A surface that mixes charged side chains with exposed hydrophobic ones poses a double problem. A binder must cover the greasy parts while offering a partner to each polar group that it takes away from water. The target here, an anti-sigma factor antagonist from an Armatimonadota bacterium, presented such a surface across helices and loops, and the binder was a nanobody. All structures and binding effects described here were computed, and none was measured.

Target sequence: MTVKLRDATGVAVIEPEGRLDARTAGALRRRLKDLIEGGRHQIVADLRRVEFVDSVGLAALVSGLKLARTHAGDLRLAALQDPVRMIFEITRLYRTFDIHEDPADAVEAFARSMAPRPHAAGVQSVARA

Starting nanobody: EVQLVESGGGLVQPGGSLRLSCVGSGRTSSIWYMGWYRQAPGQEPEFLARIFRSGFLDYADSVKGRFTISRDLAKSTVYLQMDYLKPEDTAVYYCNAKTLKTQSEAWGQGTQVTVSS

Predicted structure:
């Protein structure tokens, strides 16, 4: 598996494809680590071409999220296919990650929000359009 | 883009039941999930239950076995059935929804539930 990278207005967008499992999670983990330690703390994982994620793939994403947040950044996810989205629902990781329909929405969210976006803060957003 | 209106609150005796409704309007086809929170005076909002477009249900431990979330997709409506109500359940109950298109959640205005003899 190759993990493609592109830049979108200062946000690093990675584009893994196929399966996120024991055979591929190492490449994803290294890519995220290199980006974050190299100064890129605002990252979007565009999962449009990811058809499968198991526990090892999830651990790689969680590891990247924790590392990015340690550097005052974030790892946001976009374009989850339905089977993958259900995994985030049943594991309750939808509470942990910011998930968007389109990678552009996730990129735009970095420009808008420098404040914490905890999962339970939804009530505080009532007045926002 | 999504507006939510709660109803069904009121006064009920301890041990009683109540069914809340939340009607969505606007761009409801993009809704990923809808759910319920409550807030008692002087407390932080508390998550209660959520139903996803997929049909998956997520409940807070504090209400498992007493509260049931359900939906009517044709009416864009979500329900919260509350059984075995206790005085501690007294709060304003809020419906919320999240779409796949926006970062923010939509919230209703709330409906009061009072459990008292």
């Amino acid at each position: 598996m190759t993990v493609k990278l592109r830049d979108a207005t200062g946000v690093a967008v990675i584009e893994p494809e196929g399966r996120l499992d024991a055979r591929t999670a190492g490449a994803l983990r290294r890519r995220l680590k290199d980006l974050i330690e190299g100064g890129r703390h605002q990252i979007v994982a565009d999962l449009r071409r990811v058809e499968f994620v198991d526990s090892v793939g999830l651990a790689a994403l969680v590891s990247g999220l924790k590392l990015a947040r340690t550097h005052a950044g974030d790892l946001r996810l976009a374009a989850l296919q339905d089977p993958v989205r259900m995994i985030f629902e049943i594991t309750r990781l939808y509470r942990t990650f910011d998930i968007h329909e389109d990678p552009a929405d996730a990129v735009e969210a970095f420009a808008r929000s420098m404040a914490p976006r905890p999962h339970a803060a939804g009530v505080q957003s009532v007045a926002r359009a | 883009e999504v507006q939510l209106v709660e109803s069904g609150g009121g006064l009920v005796q301890p041990g009683g039941s109540l069914r809340l409704s939340c009607v969505g309007s606007g761009r409801t086809s993009s809704i990923w999930y809808m759910g319920w929170y409550r807030q008692a005076p002087g407390q932080e909002p508390e998550f209660l239950a959520r139903i996803f477009r997929s049909g998956f249900l997520d409940y807070a431990d504090s209400v498992k076995g007493r509260f049931t979330i359900s939906r009517d997709l044709a009416k864009s409506t979500v329900y919260l059935q509350m059984d075995y109500l206790k005085p501690e359940d007294t709060a304003v109950y809020y419906c919320n929804a999240k779409t796949l298109k926006t970062q923010s959640e939509a919230w209703g205005q709330g409906t009061q539930v009072t459990v008292s003899s």

Residues are numbered sequentially along each chain, without an antibody numbering scheme. Every change was made in the binder and compared with the current lead, initially the starting nanobody.

## Round 1: Y33L

With Y33L, predicted binding weakened sharply. The binder's Y33, in CDR1, had rested against the target's Y94, and the leucine variant could not be placed on the target reliably. Leucine is hydrophobic but lacks a flat ring and a hydroxyl, either of which may have mattered beside another tyrosine. The starting design remained the lead.

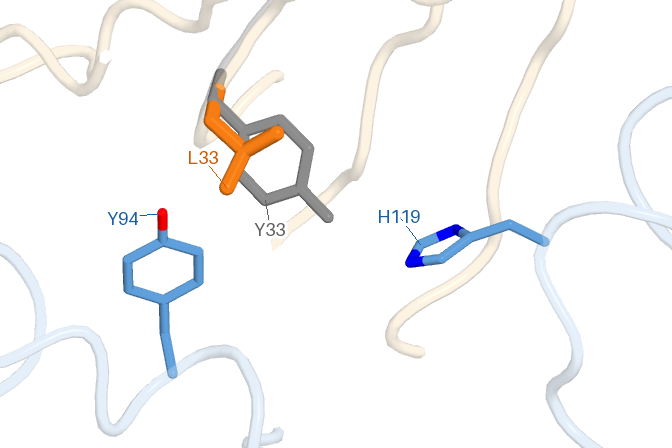
Y33L near target Y94 and H119, with the old side chain gray, the new one orange and target residues blue. Dashes in these pictures mark polar contacts in a single prediction; the discussion ignores those that don't recur across predictions.

## Round 2: F56W+K101R+Q103S+S104E

F56W+K101R+Q103S+S104E was predicted to outperform the current lead. In CDR2, the binder's F56 had lain against target E89 and I90, and the larger tryptophan also reached M86, plausibly covering more hydrophobic helix surface.

In CDR3, K101R exchanged a salt bridge to target E101 for light contact with target H100 and D105. Q103S replaced packing against target H100 and A109 with a hydrogen bond to that histidine, and S104E brought a previously unengaged position just within reach of target R117. The binder also shifted, so no single change could take the credit. All four were carried forward.

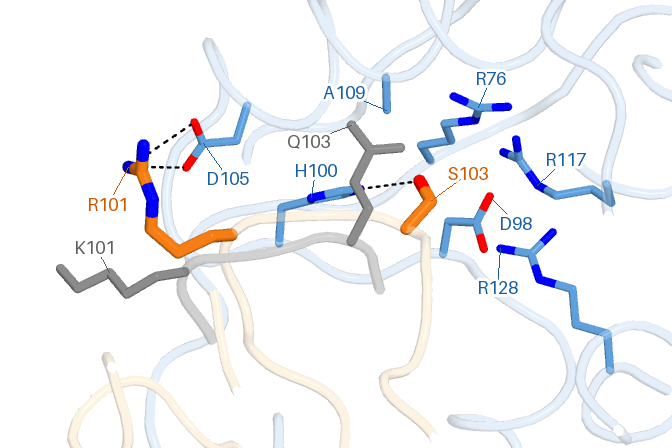
Q103S and K101R, with target residues including D98, H100, D105 and A109.

## Round 3: W32K+F52V+W56F+Y59N

Under W32K+F52V+W56F+Y59N, predicted affinity fell steeply. The binder's W32, in CDR1, had touched target R85, E89, Y94 and I99 and hydrogen-bonded to E89. In CDR2, F52 and W56 had covered the same helical region, while the backbone of Y59 bonded to target R92. The variant had no dependable binding position. Removing or shrinking so many rings probably stripped away too much contact surface, and the set was discarded.

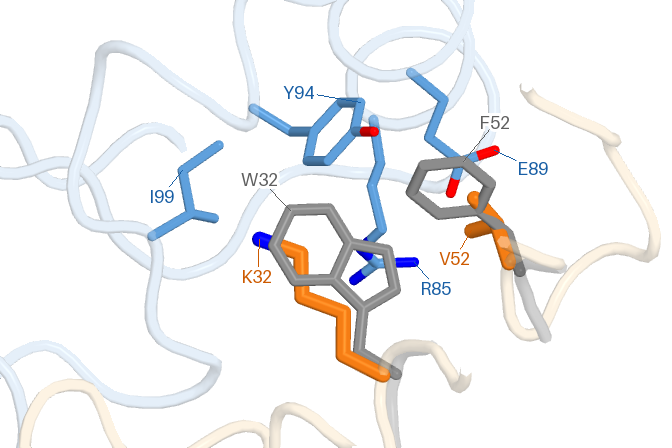
W32K and F52V, with the variant laid onto the earlier design's pose, near target R85, E89, Y94 and I99.

## Round 4: L100I

With L100I, modelled binding weakened. The binder's L100, in CDR3, had nestled against target I99, H100 and E101, pairing backbone to backbone with E101. Isoleucine kept the E101 contacts but lost the others as the binder shifted. Branching closer to the backbone may have fitted this spot less well, and leucine was kept.

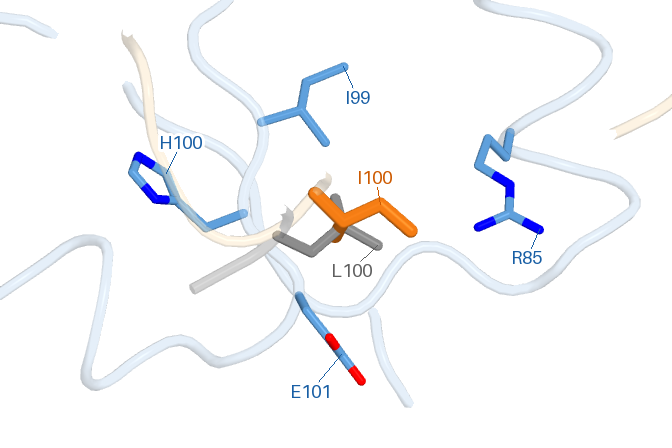
L100I beside target R85, I99, H100 and E101.

## Round 5: F52L

F52L was predicted to fall far short of the current lead. Leucine at this CDR2 position still touched target E89 and Y94, as phenylalanine had, although the binder's framework F47 lost contact with target R95. The contacts hardly explained so large a drop, but the flat ring may have fitted more closely. F52 stayed.

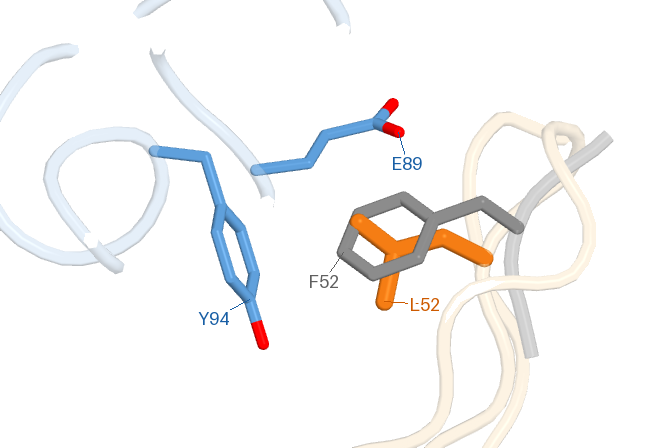
F52L beside target E89 and Y94.

## Round 6: T99S

Under T99S, predicted affinity rose. The binder's T99, in CDR3, had made no lasting contact, and serine only grazed target I99. The gains came elsewhere: binder R53 formed a salt bridge with target E101, the backbone of binder R101 bonded to target H100, and binder S103 settled against target D98. Removing a methyl group may have let the loop seat itself better. This variant became the lead.

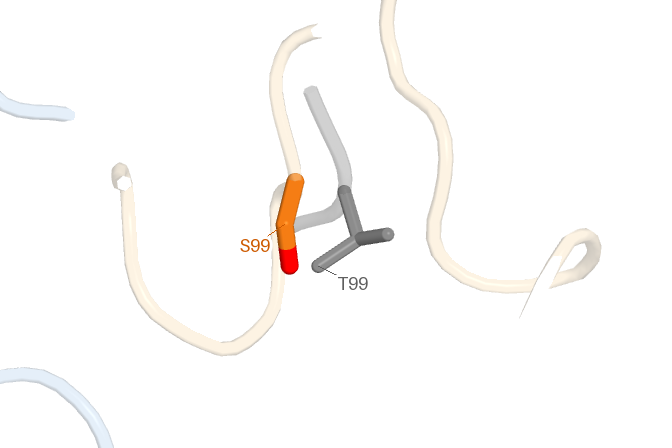
T99S, with no target residue close enough to be drawn.

## Round 7: D58Q

With D58Q, computed binding weakened greatly. The binder's D58, in CDR2, had formed salt bridges with target R92 and R95, whereas neutral glutamine offered a hydrogen bond to target Y94. The binder moved, and its R101 and S103 lost contacts too. The neighbouring arginines apparently called for a negative charge, and D58 was retained.

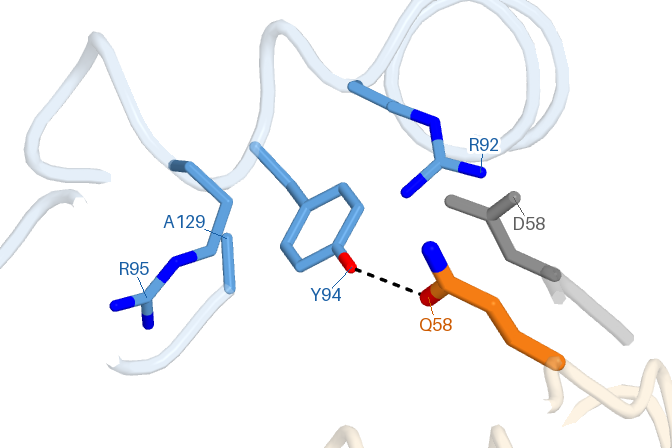
D58Q among target R92, Y94, R95 and A129.

## Round 8: R50W+W56L+D58G+L100I

R50W+W56L+D58G+L100I was predicted to underperform the current lead by a wide margin. No trustworthy complex emerged. In CDR2, the set removed R50, which had hydrogen-bonded to target Y94, along with the ring over target M86 and I90 and the charge facing target R92 and R95. It also repeated the CDR3 change of round 4. The loss could not be apportioned, and nothing was kept.

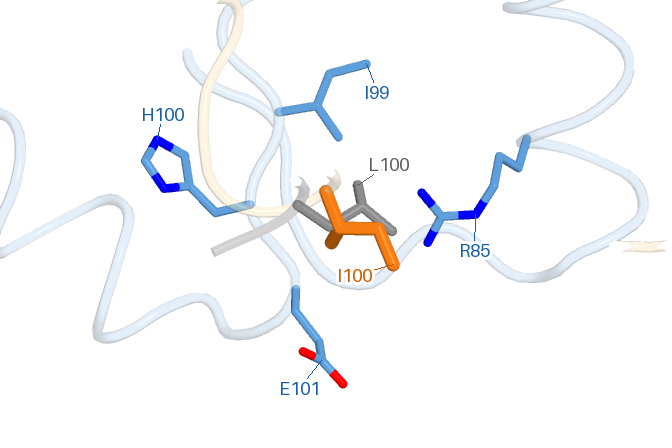
L100I, one change in the set, near target R85, I99, H100 and E101.

## Round 9: R101S

Under R101S, expected affinity dropped sharply. The binder's R101 had leaned on target D105 and bonded through its backbone to target H100. Serine kept only a faint touch on D105. As the binder shifted, its R53 lost the bridge to target E101, and its L100 left target I99 and H100. A long, positive side chain probably helped hold CDR3 against this acidic stretch, and the lead was unchanged.

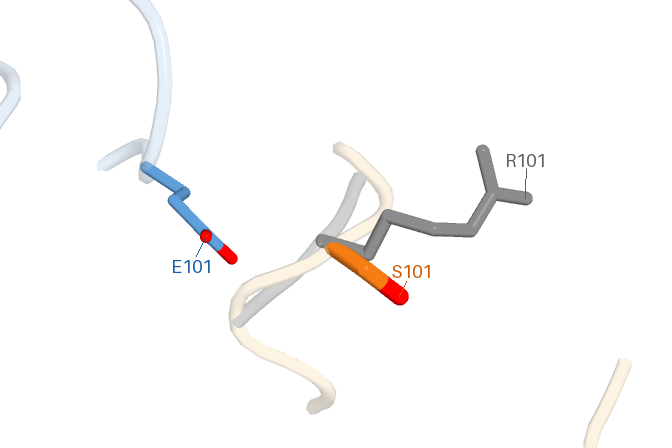
R101S near target E101, with the old binder laid onto the new pose.

## Round 10: R50I+K98F+L100Y+R101T

With R50I+K98F+L100Y+R101T, predicted binding was much weaker. The binder's R50 had engaged target Y94, its K98 had brushed target D98, and its L100 and R101 had held the stretch from target I99 to D105. None of the replacements made a lasting contact, and the nanobody sat differently altogether. Losing several positive charges while enlarging position 100 may have undone the original fit. The set was dropped.

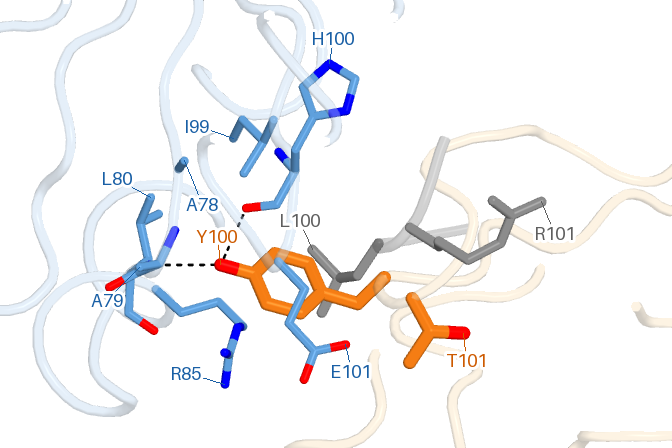
L100Y and R101T, with target residues including R85, I99, H100 and E101.

## Round 11: R50M+L100I+R101M+T102S

R50M+L100I+R101M+T102S trailed the current lead badly in predicted binding. The binder's M50 still touched target Y94, but without arginine's hydrogen bond. In CDR3, I100 again kept only target E101, M101 moved from target H100 and D105 to E101, and S102 lost threonine's light contacts. Binder R53 also lost its salt bridge. Methionine offers length without charge, which may have been insufficient, though the combined changes prevented a firm conclusion. None was adopted.

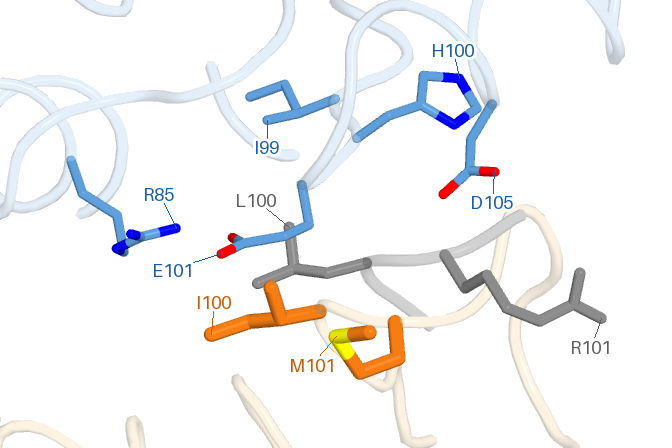
L100I and R101M near target R85, I99, H100, E101 and D105.

## Round 12: E104Y

Under E104Y, modelled affinity went down. In the current lead, the binder's E104, in CDR3, formed a salt bridge with target R112, while tyrosine found no steady partner. Nearby contacts rearranged, and binder R53 again parted from target E101. The charge pair had probably helped secure the loop, so glutamate stayed.

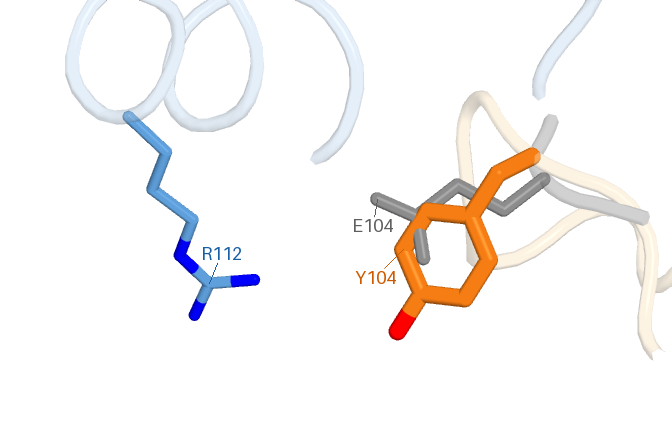
E104Y near target R112.

## Round 13: K98R

With K98R, predicted binding improved. The binder's K98, at the start of CDR3, had only skimmed target D98. Arginine hydrogen-bonded to the backbone of target Y94 and F97, despite lying near the like-charged target R128. Binder Y37 and S103 also gained hydrogen bonds to target A127 and R128, although binder L100 left target H100. Since the charge was unchanged, the benefit likely came from the guanidinium group's reach and its ability to donate to several carbonyls. This variant became the lead.

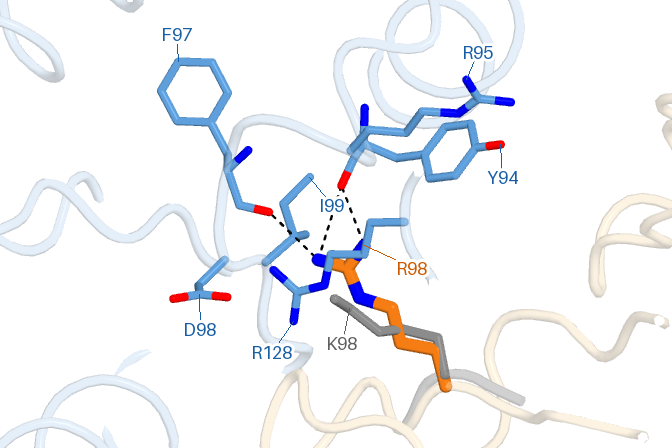
K98R among target Y94, R95, F97, D98, I99 and R128.

## Round 14: Y33D+D58Y+T102F+E104D

Y33D+D58Y+T102F+E104D was predicted to perform far below the current lead. The nanobody took up a different position. Its D33 paired with target R85 instead of touching Y94, and its Y58 lay on target M86 and I90 instead of bridging R92 and R95. Binder positions 102 and 104 both left target R112, with F102 landing around target E89 and Y94. The new contacts apparently did not make up for the old ones, and the set was discarded.

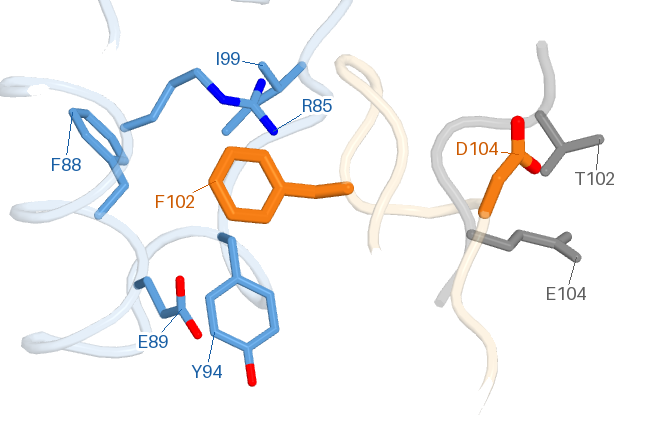
T102F and E104D, with the old binder laid onto the new pose, and target R85, F88, E89, Y94 and I99.

## Round 15: F52W

Under F52W, computed affinity declined steeply. Tryptophan kept phenylalanine's contacts with target E89 and Y94, but the binder shifted, its W56 leaving target I90 and its Y37 losing the bond to target A127. Taken with round 5, this suggested a space suited to a phenyl ring in both size and shape. F52 was kept.

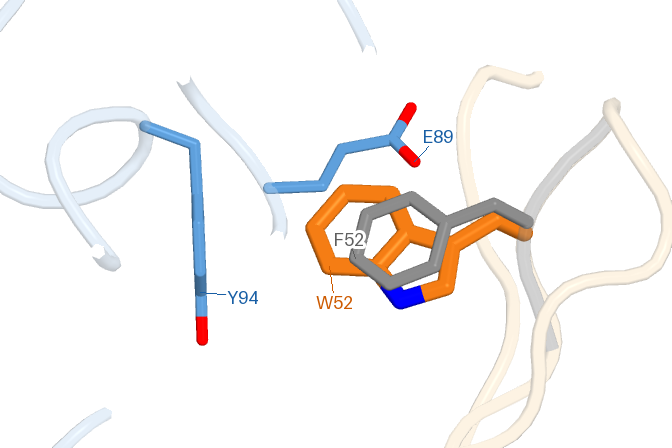
F52W beside target E89 and Y94.

## Round 16: F52L

With F52L, now tried on a later lead, predicted binding again weakened greatly. Leucine still reached target E89 and Y94, but binder W32 lost its packing against E89, binder R53 its salt bridge, and binder R98 its bond to the Y94 backbone. The phenyl ring may therefore have supported its neighbours as well. The lead stood.

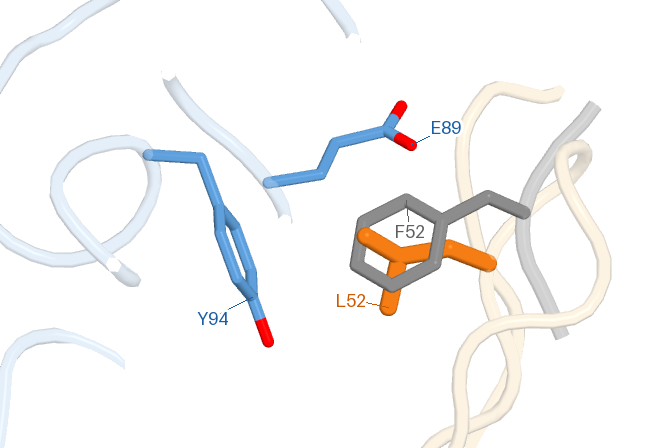
F52L in the later lead, beside target E89 and Y94.

## Round 17: R53K

R53K was predicted to lag far behind the current lead. The binder's R53, in CDR2, had bridged to target E101 despite the nearby positive charge of target R85. Lysine made no lasting contact, and the binder shifted, losing framework contacts with target V126 and A127. Charge alone seemed insufficient without arginine's reach and geometry, so R53 was retained.

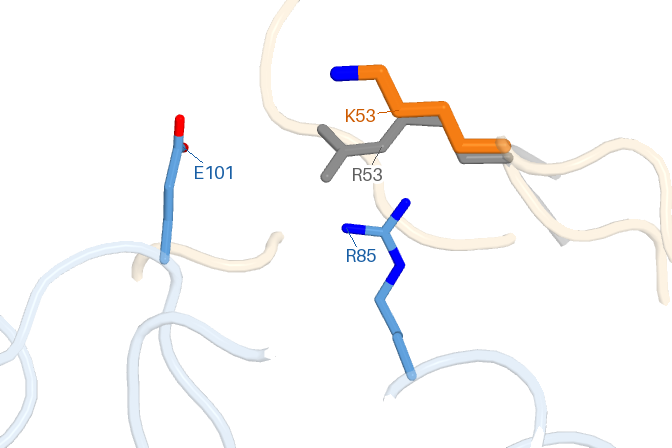
R53K near target R85 and E101.

## The final design

The best design came from round 13. It carried F56W+K98R+T99S+K101R+Q103S+S104E and was predicted to bind far better than the starting nanobody, with a confidently modelled interface.

Final nanobody: EVQLVESGGGLVQPGGSLRLSCVGSGRTSSIWYMGWYRQAPGQEPEFLARIFRSGWLDYADSVKGRFTISRDLAKSTVYLQMDYLKPEDTAVYYCNARSLRTSEEAWGQGTQVTVSS

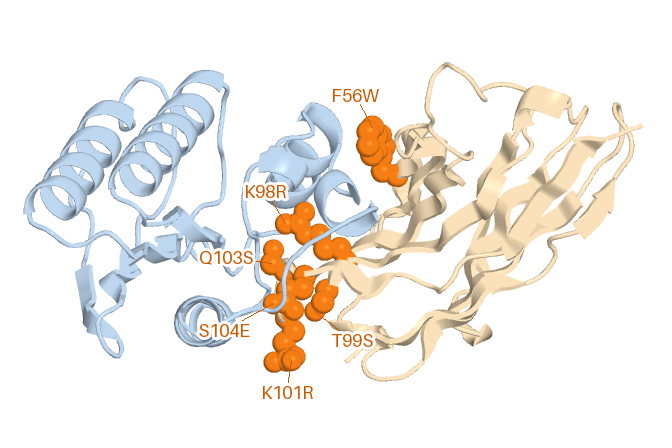
The final complex, with the target pale blue, the binder pale orange and side chains that differ from the start as orange spheres.

## What the predictions favored

The predictions favored aromatic cover over the target's helical patch around M86, E89, I90 and Y94, supplied by binder W32, Y33, F52 and W56. Single changes supported tyrosine at 33 and phenylalanine at 52, whereas the tryptophans were tested only in combinations. Binder R50, also changed only in sets, hydrogen-bonded to target Y94, and framework P45 and W107 lay around target V123.

Around that patch, they favored matched polar groups: binder D58 facing target R92 and R95, binder E104 facing target R112, binder R53 reaching target E101, and binder R101 beside target D105 and E108. Within CDR3, they preferred arginine at 98 for bonding to the target backbone, a small serine at 99, and leucine at 100 against target I99.

The changes to avoid, by these predictions, were removing those charges, replacing the rings at 33 or 52 with leucine, enlarging 52, and assuming that similar residues were interchangeable. Lysine did not stand in for arginine at 53 or 98, nor isoleucine for leucine at 100.